# A two-helix minibinder on the surface of ACEII

The surface covered by the binder lay mostly along one helix of transcription factor ACEII, from the Colletotrichum orbiculare species complex. Two methionines formed its centre, with charged residues on either side, and a neighbouring helix and a loop completed the site.

Target sequence, possibly a single domain: MAQLNEALRHLPPVSKLHIAGPEVKRLCSVISTSYSLRQSLETMLAQAQQLVEIYPDTISLAVTHDDVAQYPFELAAHRSAPLDFLLLNQLVSCHYRLYDITELFLFHIHLCFKLSISSNPGEVHQFEIPQLRIGSFTPSPRFSPSIITTVLIDQQSSLASFLASLQIALHGTSGRESQVLTMECDMLKDRAESIAGRLVKFRDASNKSGLVS

Starting 72-residue binder: MSEELEELFEELLRAYNALRRMYRESGGGGEESIEMREVLEEMRELLLKLYAEMRREEREERRRRRRRRRRR

Backbone model:
């Protein structure tokens, strides 16, 4: 967590995606000091999978909270703590952080791609993407970016679908907590669309050249 | 809870919603759209800070009420 926060502090604003060659080397060095491409990828995959697995049950629990709160005999049911806006805020916070990690990964890959074009591949070890295994079979390393991006695109697609379900659940709700969650879901939707486009571009570039996007 | 904090939150939220509508209408691809997204992230951070401050005031008000009960 602290290492990830350190790496995130070095990200330029989205408007600075056009980065000159010397700045590419500097940023790659700074990011590599704090965070590796492998760590970035492993963290992103693990957190995305965890989030995909908990999302629908978490929404269901938050909805059930309203029914429990209306049950009069359940004055003692206050022990079953409201899993309403507090639970949903935690879920959305995790989702937002996942996208911070995903944008770091995509930025790091973008830098690695720019460095590979410079014809100095021996200077950059940031291109070390983990080898995938299927039991005893190890696919050619040139397929790893495509396989990994396909997994990421599928995970992102699931998260976008769950986010849509959460937005539907928030329709008709009112109050400050609902306003904050609605804002957060709107921002997540906008980020999801941007990230999805970047993942598709990365996969397509990997398929054509065998190089990282 | 401070009425000033609530009014500031609502005003900022309305400005956020207006800017987000402009961002969505622009399609999100141009340089101006990228800058709008950055402003939206800043507004989000401010709204979250205001929300946290409002919750802190609510918790403090509950503590004051409990302390008064215990002194009785």
């Amino acid at each position: 967590m602290a290492q990830l926060n350190e790496a995130l502090r070095h990200l330029p604003p989205v408007s600075k995606l056009h980065i000159a060659g010397p700045e590419v080397k500097r940023l790659c060095s700074v990011i590599s000091t704090s965070y590796s491409l492998r760590q970035s990828l492993e963290t992103m995959l693990a957190q995305a999978q965890q989030l995909v697995e908990i999302y629908p049950d978490t929404i269901s629990l938050a909805v059930t909270h309203d029914d429990v709160a209306q049950y009069p005999f359940e004055l003692a049911a206050h022990r079953s703590a409201p899993l309403d806006f507090l639970l949903l805020n935690q879920l959305v916070s995790c989702h937002y952080r996942l996208y911070d990690i995903t944008e770091l990964f995509l930025f790091h890959i973008h830098l690695c791609f720019k460095l590979s074009i410079s014809s100095n591949p021996g200077e950059v070890h940031q291109f070390e993407i983990p080898q995938l295994r299927i039991g005893s079979f190890t696919p050619s390393p040139r397929f790893s970016p495509s396989i990994i991006t396909t997994v990421l695109i599928d995970q992102q697609s699931s998260l976008a679908s769950f986010l849509a379900s959460l937005q539907i659940a928030l329709h008709g709700t009112s109050g400050r907590e609902s306003q904050v969650l609605t804002m957060e879901c709107d921002m997540l939707k906008d980020r999801a669309e941007s990230i999805a486009g970047r993942l598709v571009k990365f996969r397509d570039a990997s398929n054509k050249s065998g190089l990282v996007s | 809870m401070s009425e000033e904090l609530e009014e500031l939150f609502e005003e900022l939220l309305r400005a956020y919603n207006a800017l987000r509508r402009m961002y969505r209408e622009s399609g999100g691809g141009g340089e101006e759209s990228i800058e709008m997204r950055e402003v939206l992230e800043e507004m989000r951070e401010l709204l979250l800070k205001l929300y946290a401050e409002m919750r802190r005031e609510e918790r403090e008000e509950r503590r004051r009420r409990r302390r008064r009960r215990r002194r009785r």

All structures and effects on binding described here were computed, and none was measured. Each variant was built from the working design, the best one so far, and compared with it.

## The methionine patch and its neighbours

L48→H with M54→E, both in the binder's second helix, rendered it far less potent in predicted binding. L48 had rested against target M183 and E184, and M54 against target R176. The variant had no reliable docking arrangement, perhaps because two nonpolar contact residues had become polar at once.

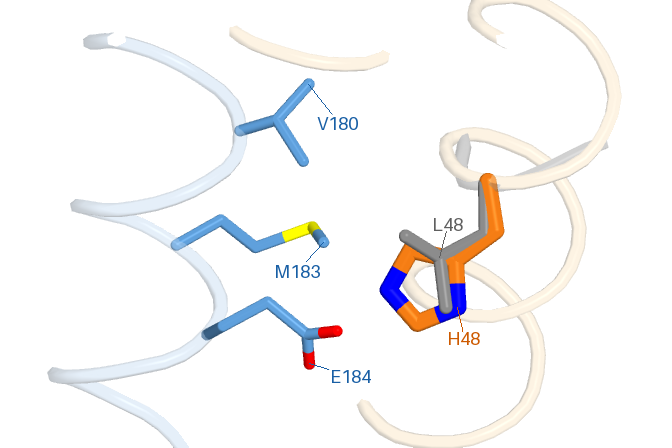
L48→H overlaid on the earlier pose near target V180, M183 and E184, with the old side chain gray, the new one orange and target residues blue. These views use one predicted model apiece and draw its polar contacts as dashes; the text follows the consensus of the predictions, so the two can differ.

With Y16→W in the first helix and L47→V in the second, affinity was estimated to be higher than that of the working design. Y16 had lain against target M183 and M187 and hydrogen-bonded to the backbone of the former. Tryptophan gave up that bond but covered target D186 as well as both methionines. V47 still touched target M183, which binder L13 now also reached. A broader ring plausibly suited these flexible, nonpolar side chains, although neither replacement was tested alone. This variant became the working design.

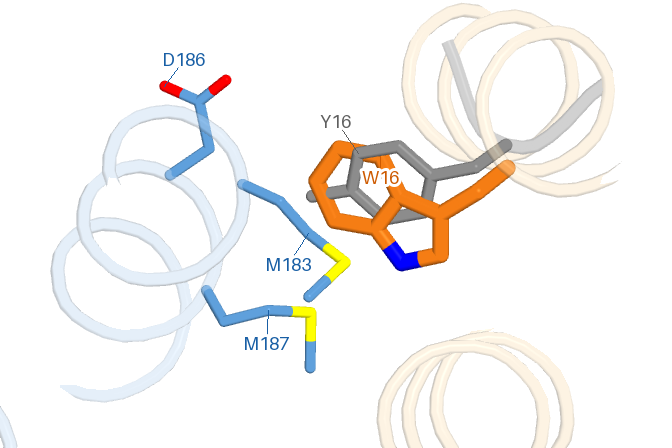
Y16→W beside target M183, D186 and M187.

One would have expected the variant with F9→R and L40→M to bind much more weakly than the working design. F9, in the first helix, had leaned on target R176 and V180, while L40, in the second, met target M187. No dependable complex emerged. Placing an arginine beside the target's own may have caused repulsion, though the methionine could also have contributed.

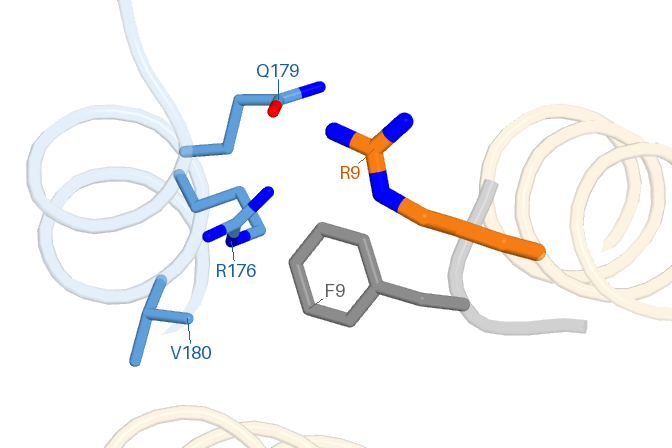
F9→R overlaid on the earlier pose near target R176, Q179 and V180.

## From the target's loop to its main helix

After I34→R and E42→D in the second helix, predicted binding was much weaker. I34 had touched target S15 in the loop, whereas arginine found no stable partner. Position 42, previously free, formed a salt bridge with target R26 and touched target V30. These contacts belonged to a different binding orientation, so they did not add to the original interface.

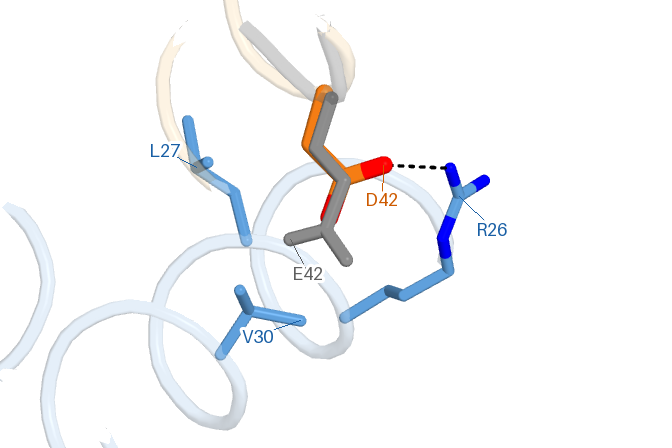
E42→D near target R26, L27 and V30, with the old binder overlaid on the new pose.

When E10→V and R20→Y in the first helix were assessed, the modelled variant bound about as strongly as the working design. E10 had only grazed target Q179, and valine made no lasting contact. R20 had paired with target D190 while sitting near the like charge of target K189. Tyrosine lost both interactions, stayed against target D186 and hydrogen-bonded to its backbone. Binder Y23 and R37 made new polar contacts with target D190, although R37 left target E103 and S194. Gains and losses apparently balanced, and the variant was not kept.

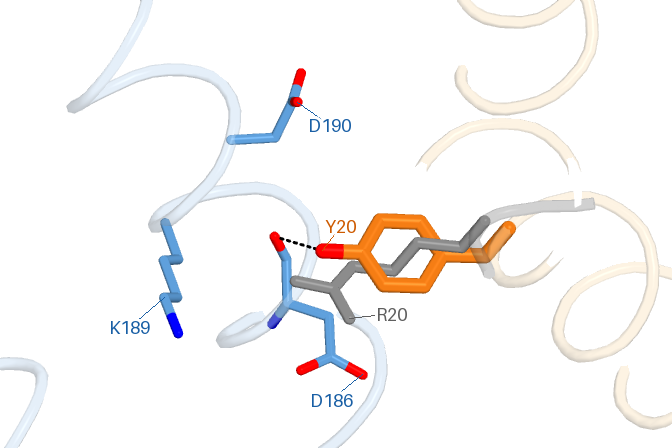
R20→Y beside target D186, K189 and D190.

Once M1→K and L40→V were made, predicted recognition of the target deteriorated sharply. M1, at the binder's tip, had just brushed target R176, and L40 had met target M187. The binder could no longer be placed with confidence. Both replacements of L40 had now accompanied large losses, suggesting that leucine's shape mattered, but each had come with a new positive charge near target R176.

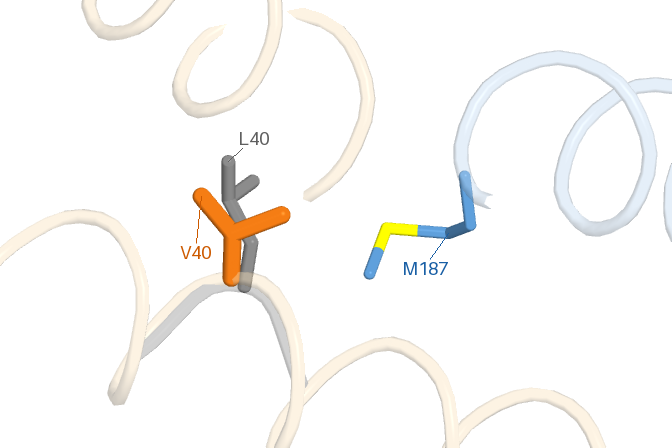
L40→V overlaid on the earlier pose near target M187.

## Around target R176

E45→A with Y51→N, both in the second helix, made the binder much less potent in the prediction. E45 had no persistent target contact, while the ring of Y51 had covered target R176 and V180. Without a trustworthy model of the complex, there was no telling what asparagine did there or which replacement caused the loss.

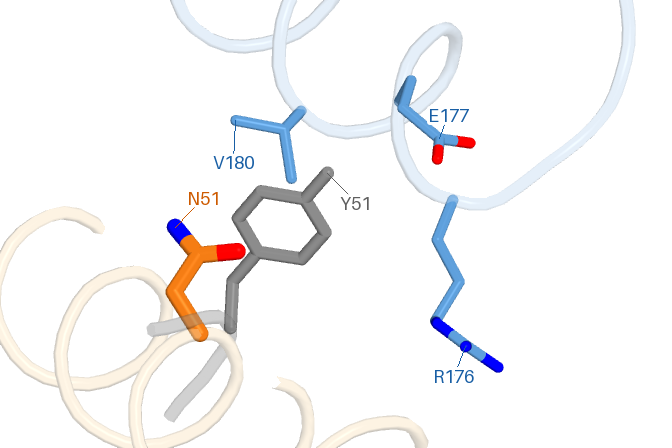
Y51→N overlaid on the earlier pose near target R176, E177 and V180.

The estimated affinity of the variant with E10→H and E58→V fell far below that of the working design. Binder E10 had scarcely reached target Q179, but E58, late in the second helix, had formed a salt bridge with target R176. Docking became uncertain. Removing both acids may have left that arginine without a nearby countercharge.

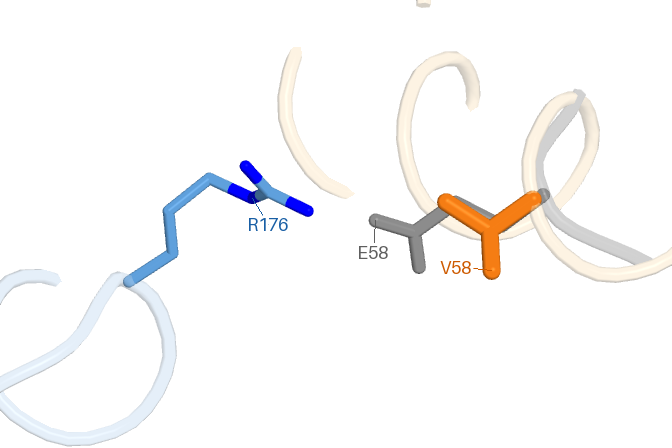
E58→V overlaid on the earlier pose near target R176.

## The binder's arginines and aromatic residues

The variant with R20→N and R44→W was expected to bind far more weakly. Besides the salt bridge from R20 to target D190, it removed the many contacts of R44 in the second helix. That arginine had hydrogen-bonded to target Y96, paired with target E184 and lain along both central methionines. No credible pose remained. A rigid, neutral ring was probably a poor substitute for a long chain with a charged tip, although the two replacements could not be separated.

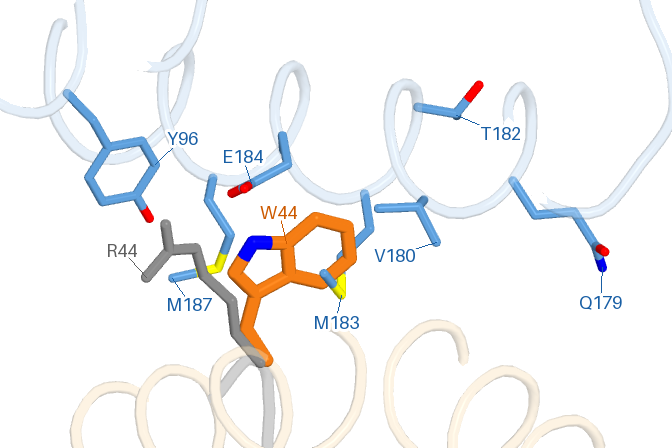
R44→W overlaid on the earlier pose near target Y96, M183, E184 and M187.

Computed binding after F9→E and Y51→R was much weaker. Both binder rings had rested on target R176 and V180. Neither charged replacement held a target contact, and the binder adopted another orientation. Stripping both nonpolar partners from the target's valine may have released this end of the interface.

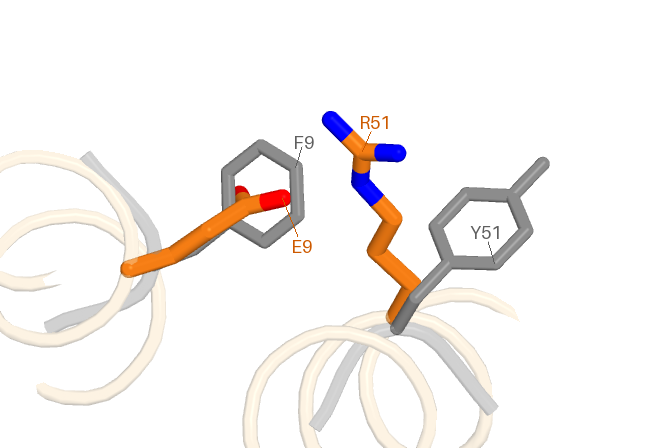
Y51→R and F9→E, with the old binder overlaid on the new pose and no target residue close enough to draw.

Assessed against the working design, the variant with R37→E and R56→E in the second helix bound far less strongly in the model. R56 had no regular partner, but R37 had paired with target E103 and hydrogen-bonded to target S194, despite the nearby positive charge of target R191. The variant's placement was unreliable. Charge reversal at position 37 was the likelier cause, since it would set one glutamate against another.

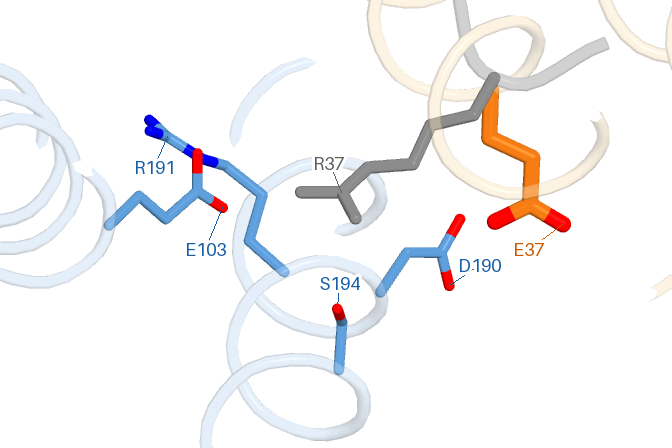
R37→E overlaid on the earlier pose near target E103, D190, R191 and S194.

With R24→Y and M54→Y, recognition was predicted to deteriorate greatly. R24, in the first helix, had formed salt bridges with target D190 and E193. Tyrosine touched and hydrogen-bonded to the aspartate but made neither ion pair. Y54 still met target R176, as binder E6 now did, yet the salt bridge from binder E58 disappeared, along with the contact between binder Y23 and target D190. The added rings apparently did not repay the loss of three salt bridges.

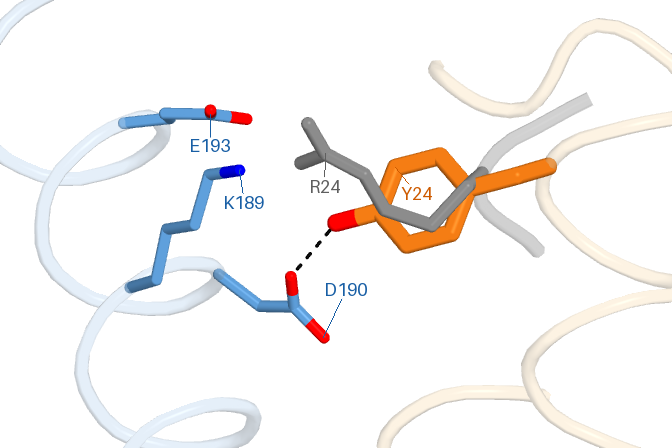
R24→Y beside target K189, D190 and E193.

## Along both binder helices

V47→I with E58→R left the binder neither appreciably more nor less potent in predicted binding. Isoleucine touched target M183 as valine had. R58 made no lasting contact and binder M54 left target R176, but binder E10 took over the salt bridge to that arginine. This exchange suggested that either helix could supply the acid. The working design stayed unchanged.

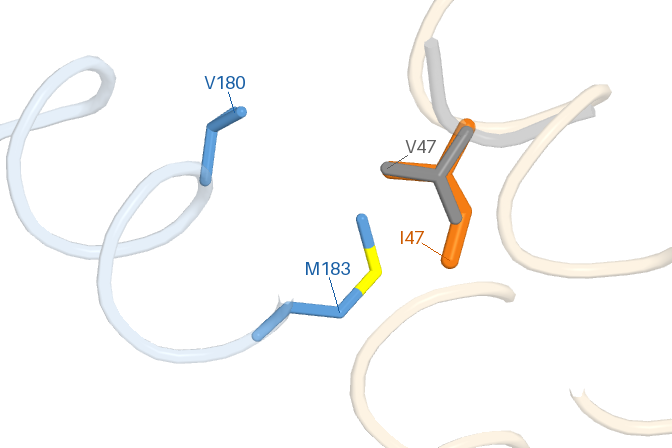
V47→I beside target V180 and M183.

For E10→H with R20→K, estimated affinity was far lower than that of the working design. Binder E10 had made only a glancing contact with target Q179, and lysine preserved the charge with which R20 had engaged target D190. Even so, no convincing complex formed, which the old contacts did not readily explain. Histidine at position 10 had now appeared in two large losses, though never alone.

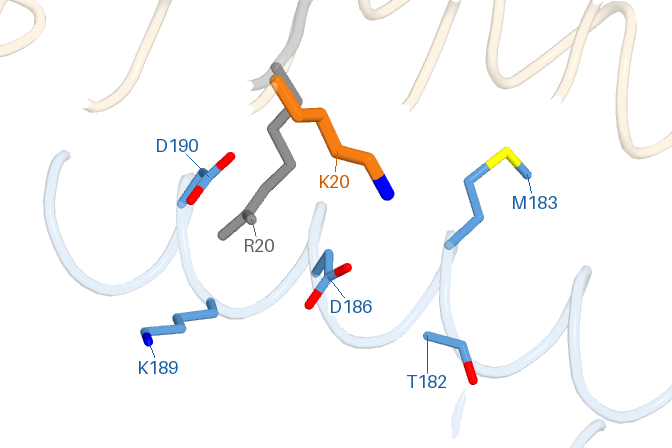
R20→K overlaid on the earlier pose near target M183, D186, K189 and D190.

One would have expected the variant with R20→H and E41→I to bind more weakly. Histidine touched target M183, D186 and M187 and traded the salt bridge to target D190 for a hydrogen bond. In the second helix, isoleucine hardly reached target M187, against which E41 had rested. The binder shifted, making some new contacts but parting its L13 from target M183 and its W16 from target D186. The extra contacts seemingly came at the expense of the central fit.

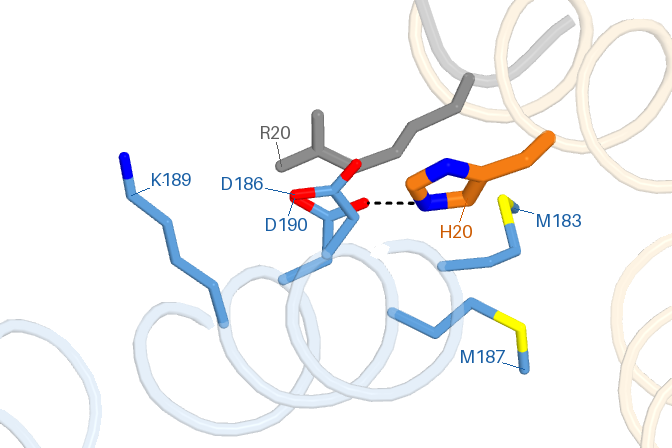
R20→H beside target M183, D186, M187, K189 and D190.

Predicted binding after F9→Y and Y51→E was weaker. Neither new binder side chain retained the old contacts with target R176 and V180, and the binder docked differently. Even an aromatic residue at position 9 did not hold the original arrangement, although its added hydroxyl could not be judged apart from the new glutamate.

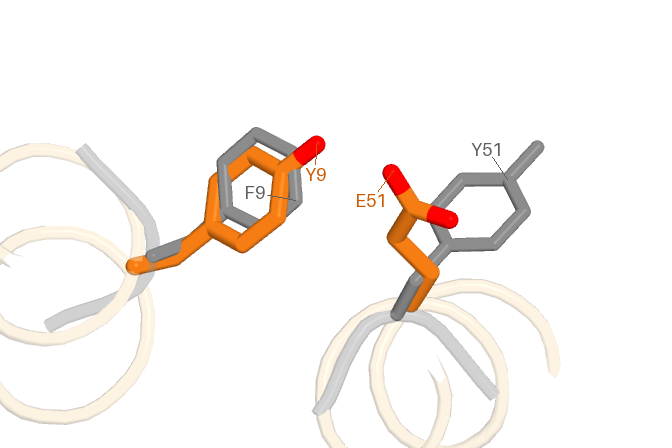
Y51→E and F9→Y, with the old binder overlaid on the new pose and no target residue close enough to draw.

When M22→E and Y51→N were assessed together, the modelled variant bound more strongly than the working design. Position 22, in the first helix, had no stable target contact before or after. N51 kept tyrosine's contacts with target R176 and V180 and added hydrogen bonds to target R176 and E177, as an amide that both donates and accepts can do. Binder R55 gained a salt bridge with target E177 and F9 reached target Q179, while L48 left target M183. Because Y51→N had fared poorly alongside E45→A, its effect appeared to depend on the accompanying replacement, and it could not take sole credit. This variant became the working design.

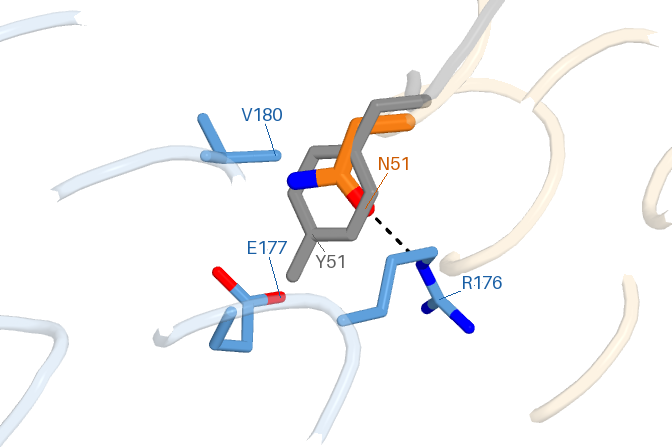
Y51→N beside target R176, E177 and V180.

## The whole interface

The best design carried Y16→W, M22→E, L47→V and Y51→N. It had a confidently modelled interface and was predicted to bind far better than the starting binder.

Final sequence: MSEELEELFEELLRAWNALRREYRESGGGGEESIEMREVLEEMRELVLKLNAEMRREEREERRRRRRRRRRR

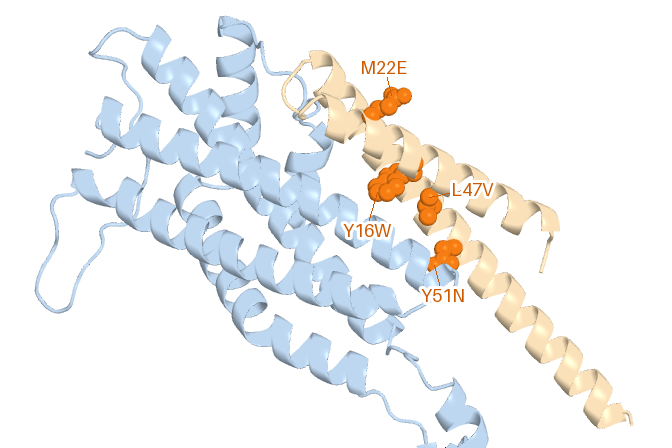
The final complex, with the target pale blue, the binder pale orange and side chains that differ from the start as orange spheres.

The predictions favored nonpolar cover for target M183 and M187, supplied by binder L13, W16, L40 and either valine or isoleucine at 47. Binder R44 joined this centre to target Y96 and E184, with L48 alongside. On one flank, the models favored binder R24 facing target D190 and E193, and R37 facing target E103. Arginine at binder position 20 also served, with tyrosine comparable in one pairing. On the other flank, they favored binder F9 over target V180, an acid within reach of target R176, and N51, in the company of E22, bridging target R176 and E177.

They disfavored charges at binder positions 9 and 51, histidine at 10, reshaping L40, and giving up the arginines at 24, 37 and 44. Since every variant carried two replacements, these preferences remained inferences from pairs.